The target is a DUF6984 domain-containing protein from the Rhizobium/Agrobacterium group.

Target sequence: MSQAWRDLTNSERQLIELLLAKEFPGAHALRSQLETAKVSAIDAEGSLQFRVSGALANVQQRVPTEGYYFDTEGVDYRPAVNVLLHVVEGKLHELEVYKDDGSAIETSLNAVDISRFHLP

Starting antibody Fv, with VH and VL each numbered sequentially: VH: QVQLQESGPGLVKPSQTLSLTCSFSGFSLSKRSIGVGWIRQPSGKGLEWLAHIYGDDEKYYNPSLKSRLTISKDTSKNQVSLKITSVTAADTAVYFCARATRTANIFDSWGQGTLVTVSS VL: DIQMTQSTSSLSASVGDRVTITCRASQSIDNYLNWYQQKPGKAVKLLIYWASNLYSGVPSRFSGSGSGTDYTLTISSLQQEDFATYFCQQGYSNSLTFGQGTKLEIK

Here is the predicted structure of the unmutated complex.
């Protein structure tokens, strides 16, 4: 079940901009696609599918761009919430969100401070 | 809890096709970044990745073996299968299946393995 | 293919020792380096991913470090249950490769 197409929230935009901050072939085209992007939620974890326009990105090596955060208080033995940005045929396609153990996400990516995200 | 179990023939004659099945529980292949992979280990030797498949049906094969390998999934049965054609004694090994994730390209939960011997 | 080299095939140590195991990639792998533990008769366990991230349920005496081509796994105070074979694996390319393994034995 997908929801209506909408603009990115400020939190979602900040996260995706962070994931695209490194320089790599095609990064500029992907950032440009983000400026007019529409998204629709596709699951309870907050994964988003994209509808974009503009020039296709020439991304040839590593996809997706990825990071993670912890949605609970705790020590080192807690599962991470993973966030992966998928590019298909040169277009932003999906922001995938999943927790390592499949349990419910307690603090969504829209509620977590962007400084809490970890990048490889 | 995530569990995976390998099943296979135990003994296979040279030139035949080896068929392996991974049955798993505690997760499904509904996420684009969650999958199942196959790794083998000949007696006294290291680990060799063979193939993996993700929930979006994207497949990756070890290039040195690709012409002999076929990986497939049956999402409704929570099963992933691997076929290896034209086996020789060099294919004698313990075969593991493991949950694969696109996050860091890891295998984060493994089965116990099943021994396959190729012998006349 | 990206070749992963663990130059030490066997290492002897005593309980309580600090142990380091090294892994070298044939090219830079941008911290896409993972560590696994294998004991006879047991399922293989993921320990570390992205060079330094401790997987859920793994004791904090395990840590990882490194960058570029050179990576290490450290066990800060060796326990009896840590005697096992340790493998590194690169996840940088979609053609995954493991190191040959380092067996950690009782001295």

Every structure and outcome here reflects how a prediction model sees the interface, and none is a laboratory measurement.

The first design carries VH R32→L + VH A104→K + VL Y55→F + VL S56→I and is computed to be unfavorable against the starting template. Leucine keeps the backbone hydrogen bond to target E96, but lacks the arginine's salt bridge to E94 and hydrogen bond to H93. VH K104 trades a backbone hydrogen bond to target E66 for a bond to N82, while VL I56 rests on target P79. The lost charge pair may matter, though no mutation is isolated.

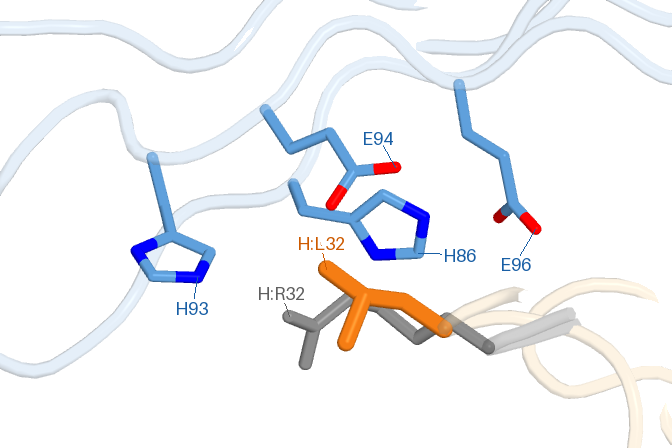
VH R32→L beside target H86, H93, E94 and E96, with the old side chain gray, the new one orange and target residues blue. The close-ups each come from a single predicted structure, whose polar contacts are dashed; the text follows the consensus of the predictions, so the two can differ.

VH I106→R is computed to be favorable. The CDR-H3 isoleucine has no lasting contact, whereas arginine forms a salt bridge with target D100. VH T101 also settles against target Y98, and the VL Y92 backbone bonds to target R62. A long, positive side chain seems to suit this acidic loop residue. This design becomes the template.

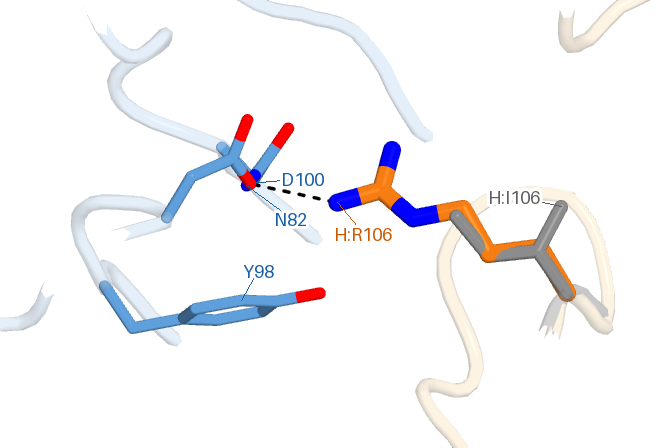
VH I106→R with target N82, Y98 and D100.

For VH K31→G, the computed outcome is unfavorable. This CDR-H1 lysine forms salt bridges with target D43 and E45, hydrogen-bonds to the V97 backbone and lies against Y98. Glycine only grazes target E96, so the cost probably comes from leaving that acidic patch without its partner.

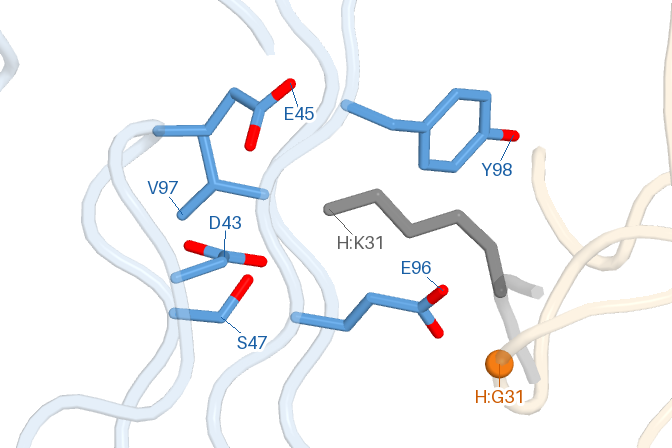
VH K31→G among target D43, E45, S47, E96, V97 and Y98.

VH R32→S + VH A104→S is computed to be strongly unfavorable. VH S32 hydrogen-bonds to target H86 and E96, but the arginine's links to H93 and E94 are gone. VH S104 loses the backbone bond to target E66. The new polar contacts appear a poor exchange for a salt bridge, although either mutation could contribute.

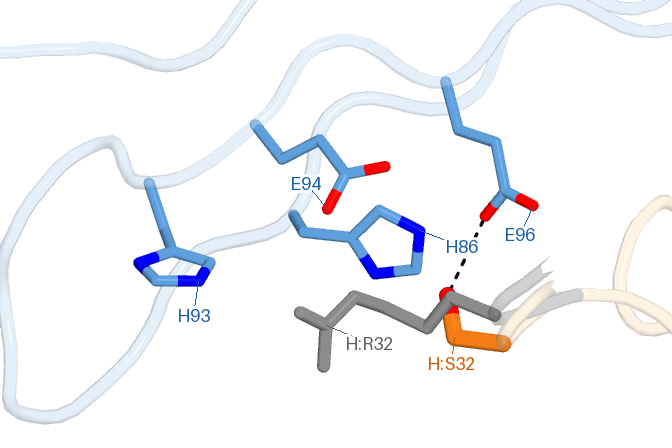
VH R32→S with target H86, H93, E94 and E96.

VL S56→D is computed to be about neutral. The CDR-L2 serine brushes target Y77, R78 and P79, while aspartate leans on Y77 without forming a salt bridge to R78. The added charge seems to find no use, and the template keeps serine.

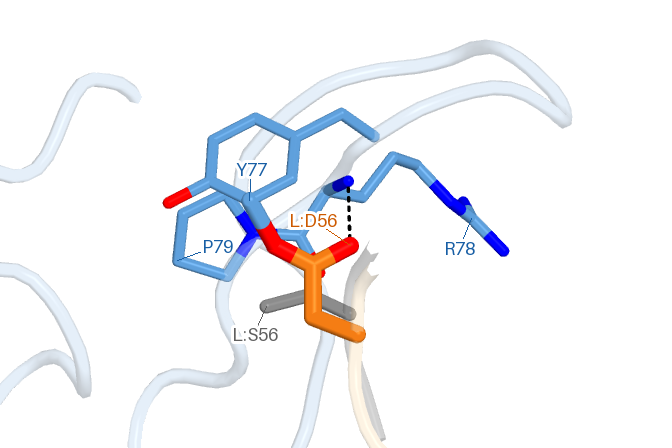
VL S56→D beside target Y77, R78 and P79.

Together, VL Y32→G + VL N53→Q are computed to be favorable. Removing the tyrosine gives up packing on target R62 and a hydrogen bond to E66. Glutamine preserves the asparagine's hydrogen bond to target Y68, but not its packing. These losses do not explain the gain. Both mutations enter the template.

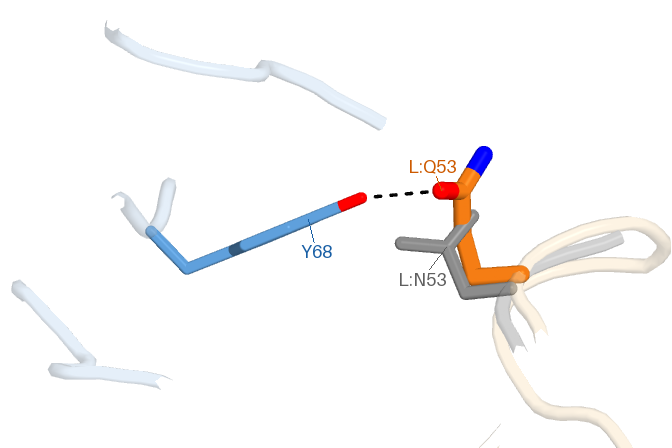
VL N53→Q next to target Y68.

The design with VH T103→S + VL D30→G is computed to be unfavorable. Threonine lies against target N82 and hydrogen-bonds to Y98, whereas serine here bonds to E66 instead. VL position 30 has no stable contact either way. Losing the hold on target N82 and Y98 may be the cost.

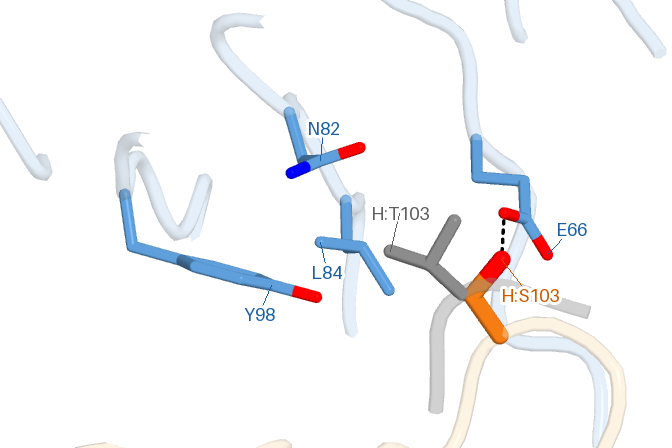
VH T103→S with target E66, N82, L84 and Y98.

VH T103→S + VH D108→L + VL D30→G + VL G32→N is computed to be favorable. Serine now hydrogen-bonds to target E66 and N82, and through its backbone to Y98. VH L108 removes a negative charge close to target D100, while VL positions 30 and 32 stay out of steady contact. Elsewhere, VH R106 bonds to target N82, VL Q53 meets target F70, and VL G57 pairs backbone to backbone with target D76.

Only VH D108→L and VL G32→N distinguish this design from the previous one. Relief of charge repulsion is a plausible reason for the reversal, but their effects are not separated. All four mutations pass into the template.

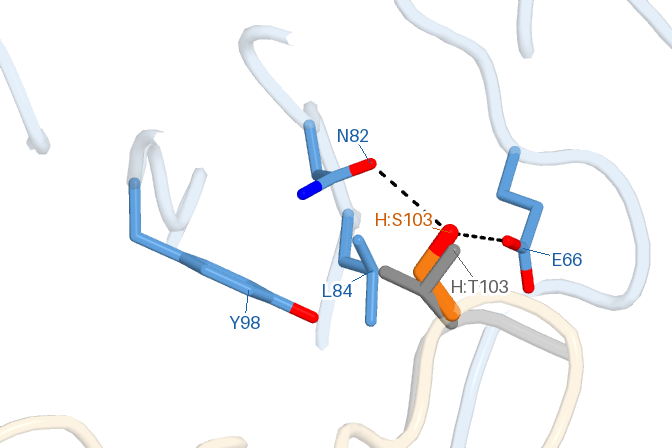
VH T103→S in this combination, with target E66, N82, L84 and Y98.

With VH T101→D + VH R106→L, the computed result is strongly unfavorable. Aspartate keeps a hydrogen bond to target Y98 but brings negative charge near D100. Leucine abandons the salt bridge to that same residue and the bond to target N82. Both mutations likely worsen the charge match.

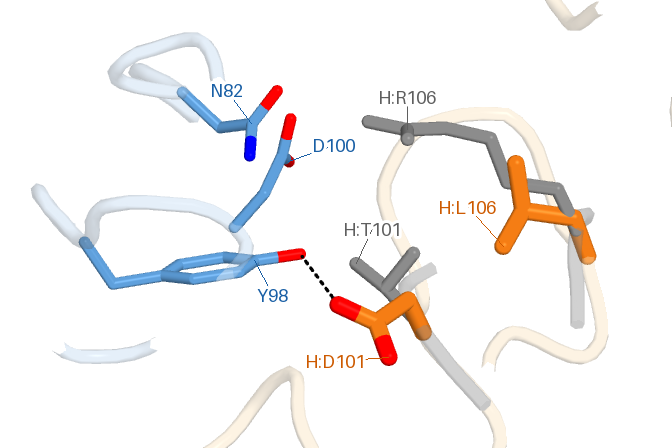
VH T101→D + VH R106→L near target N82, Y98 and D100.

VH E58→D + VH T101→A is computed to be unfavorable. The shorter acid in CDR-H2 no longer bonds to target Q61, and alanine only skims target Y98, where threonine both bonds and packs. A new salt bridge from VH D56 to target R62 apparently does not compensate.

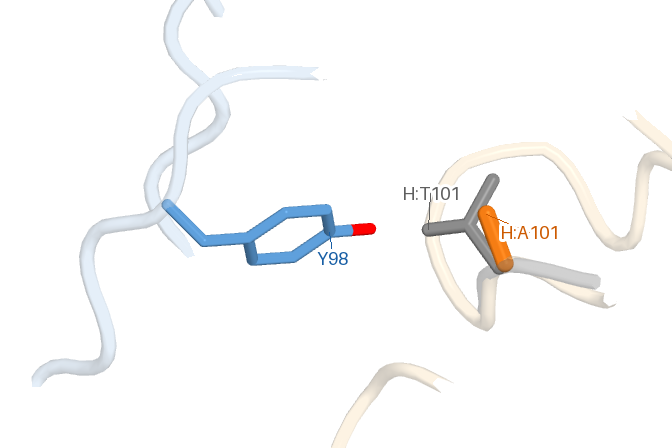
VH T101→A beside target Y98.

On its own, VH S103→F is computed to be strongly unfavorable. The ring lies against target E66, G67, Y68 and N82, but the serine's hydrogen bonds disappear, as does the bond from VH T101 to target Y98. This polar spot seems poorly suited to hydrophobic bulk.

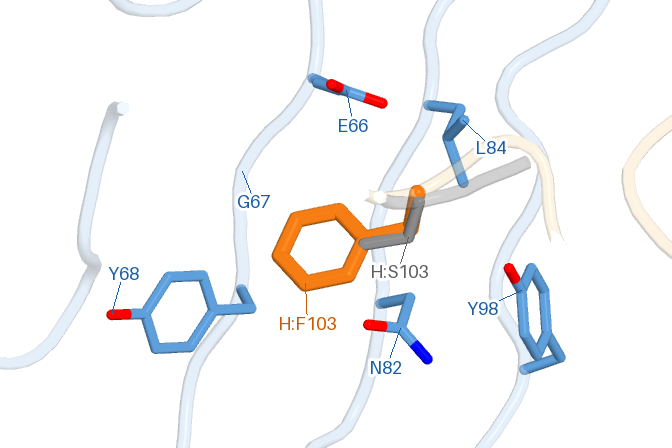
VH S103→F among target E66, G67, Y68, N82, L84 and Y98.

VH K31→R + VH E58→D + VH R102→Y + VL Q53→K is computed to be strongly unfavorable. The mutated positions include the template's links to target D43, E45, Q61 and Y68. The model cannot place this variant reliably, so its contacts offer no explanation.

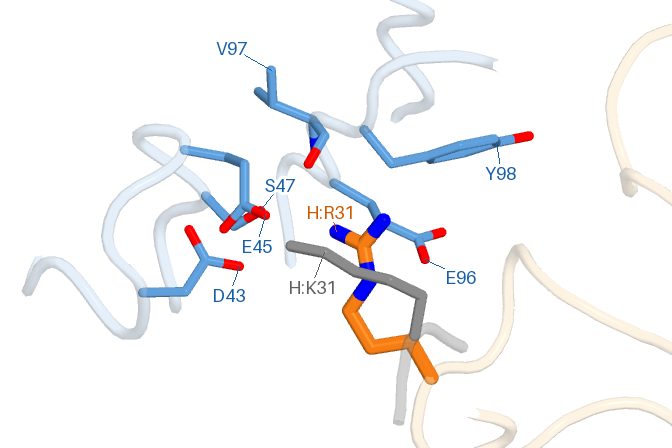
VH K31→R, overlaid on the template's pose, with target D43, E45, S47, E96, V97 and Y98.

For VH E58→D + VH T101→Q + VH R106→K + VL Q53→R, the computed effect is strongly unfavorable. VH D58 and Q101 lose the hydrogen bonds to target Q61 and Y98, respectively. VL R53 holds target Y68 but swaps F70 for P120. VH K106, though still positive, engages neither target D100 nor N82, hinting that arginine's reach and branched head matter as well as its charge. The individual costs remain unresolved.

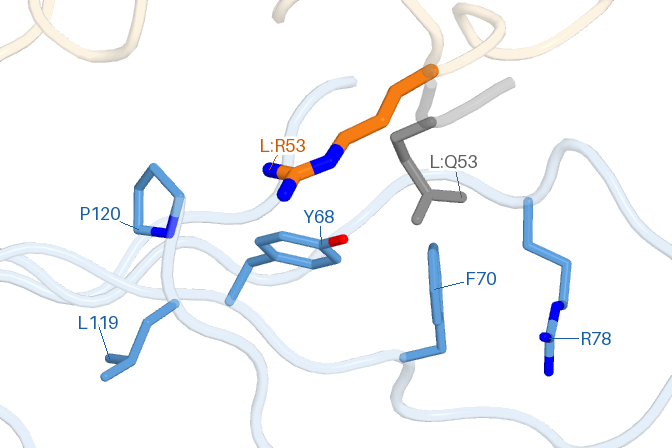
VL Q53→R with target Y68, F70, R78, L119 and P120.

VL W50→I is computed to be strongly unfavorable. Isoleucine still touches target Y68 and P120 but leaves E66. VH S103 also lets go of target N82, and VL G57 of target D76. The broad tryptophan ring probably supports neighboring contacts in addition to making its own.

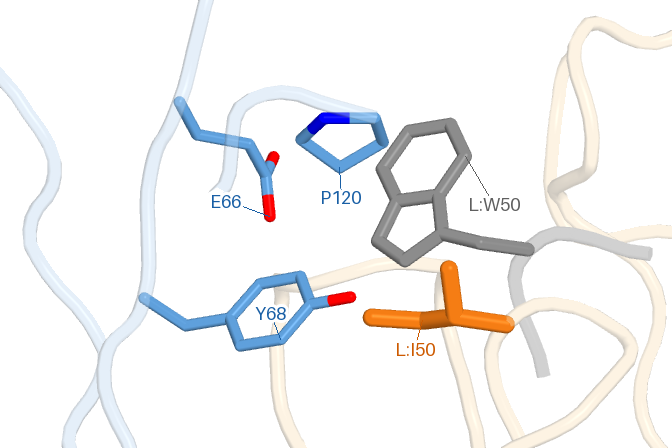
VL W50→I against target E66, Y68 and P120.

The combination VH R32→T + VH I34→L + VH T101→Q + VH F107→M is computed to be strongly unfavorable. VH T32 offers target E94 a hydrogen bond in place of a salt bridge and loses H86 and H93. VH L34 and Q101 still contact target Y98, and VH M107 has no steady partner. The antibody also shifts on the target, which obscures any single cause.

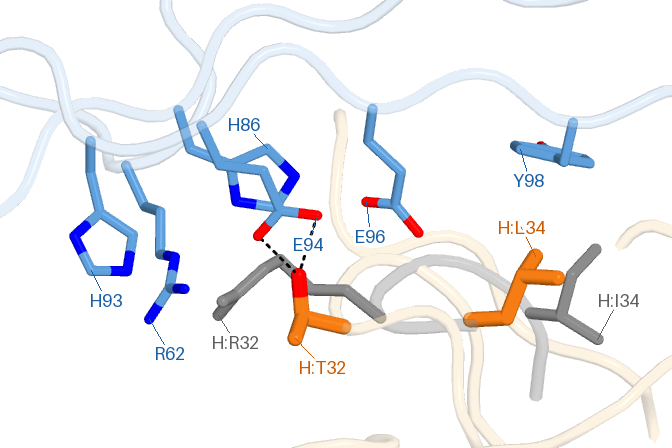
VH R32→T + VH I34→L with target R62, H86, H93, E94, E96 and Y98.

VH S33→A + VH E58→H is likewise computed to be strongly unfavorable. Alanine loses the serine's side-chain and backbone bonds to target E96, along with its packing on Y98. Histidine fails to keep the bond to target Q61, and the pose moves. The serine hydroxyl may help align CDR-H1, though it is not tested alone.

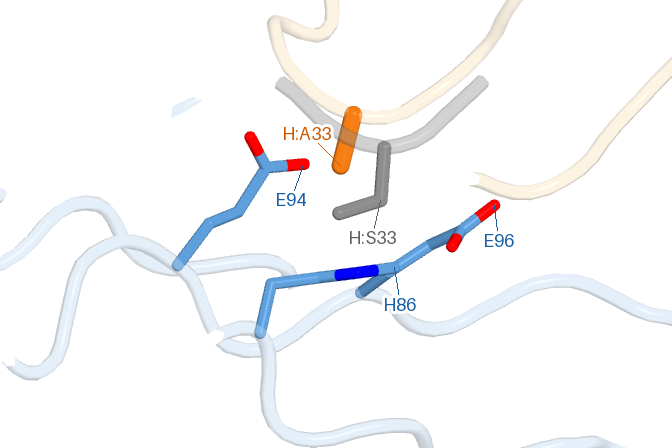
VH S33→A, with the template overlaid on the new pose, near target H86, E94 and E96.

VH K31→D + VH R32→T + VH S103→F + VL Q53→K is computed to be strongly unfavorable. No dependable pose emerges from which to read contacts. In the template's arrangement, the CDR-H1 mutations would strip positive charge from beside target D43, E45 and E94 and add an acid, a plausible source of repulsion.

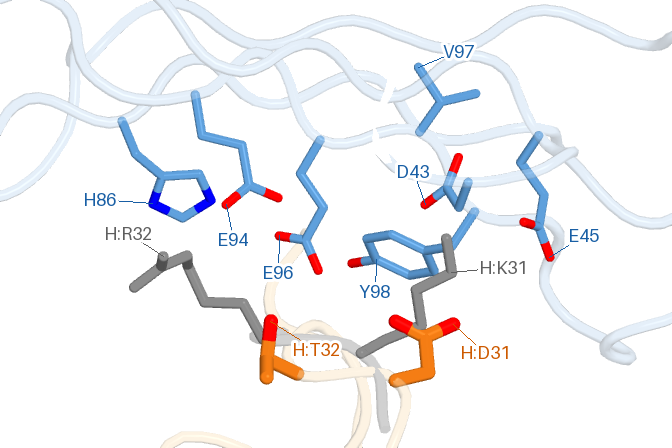
VH K31→D + VH R32→T, overlaid on the template's pose, with target D43, E45, H86, E94, E96, V97 and Y98.

The best design overall is the eighth, which is computed to be strongly favorable relative to the start and has a confidently predicted interface. Its net mutations are VH T103→S + VH I106→R + VH D108→L + VL D30→G + VL Y32→N + VL N53→Q.

Final sequence: VH: QVQLQESGPGLVKPSQTLSLTCSFSGFSLSKRSIGVGWIRQPSGKGLEWLAHIYGDDEKYYNPSLKSRLTISKDTSKNQVSLKITSVTAADTAVYFCARATRSANRFLSWGQGTLVTVSS VL: DIQMTQSTSSLSASVGDRVTITCRASQSIGNNLNWYQQKPGKAVKLLIYWASQLYSGVPSRFSGSGSGTDYTLTISSLQQEDFATYFCQQGYSNSLTFGQGTKLEIK

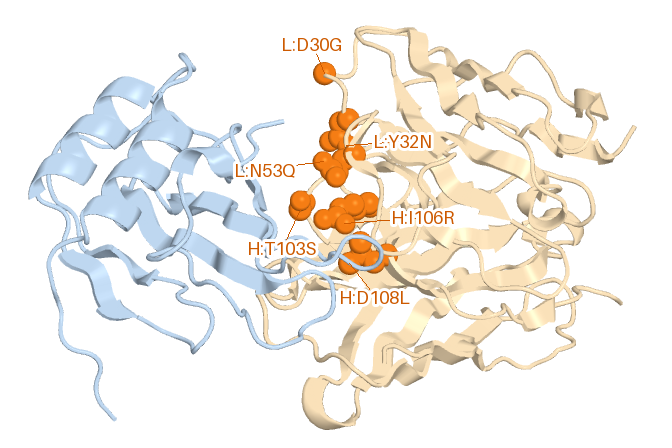
The whole final complex, with the target pale blue, the antibody pale orange and side chains that differ from the start as orange spheres.

The predictions favor a binder that meets this target's acids with well-placed positive charges: VH K31 at target D43 and E45, VH R32 at target E94, and VH R106 at target D100. Single mutations support the choices at VH 31 and 106, while the case for VH R32 rests on combinations.

They also favor small hydroxyl side chains at VH S33, T101 and S103, hydrogen-bonding among target E96, Y98, N82 and E66, with VH I34 packed against target Y98 and VH E58 long enough to reach target Q61. Around target Y68, the preference is for the large aromatic VL W50, accompanied by the neutral amide of VL Q53.

The predictions argue against removing positive charge from CDR-H1, placing acids near target D100, putting a bulky ring at VH 103 or shrinking VL W50. Even conservative swaps deserve caution, since keeping a charge does not ensure keeping its modelled contact.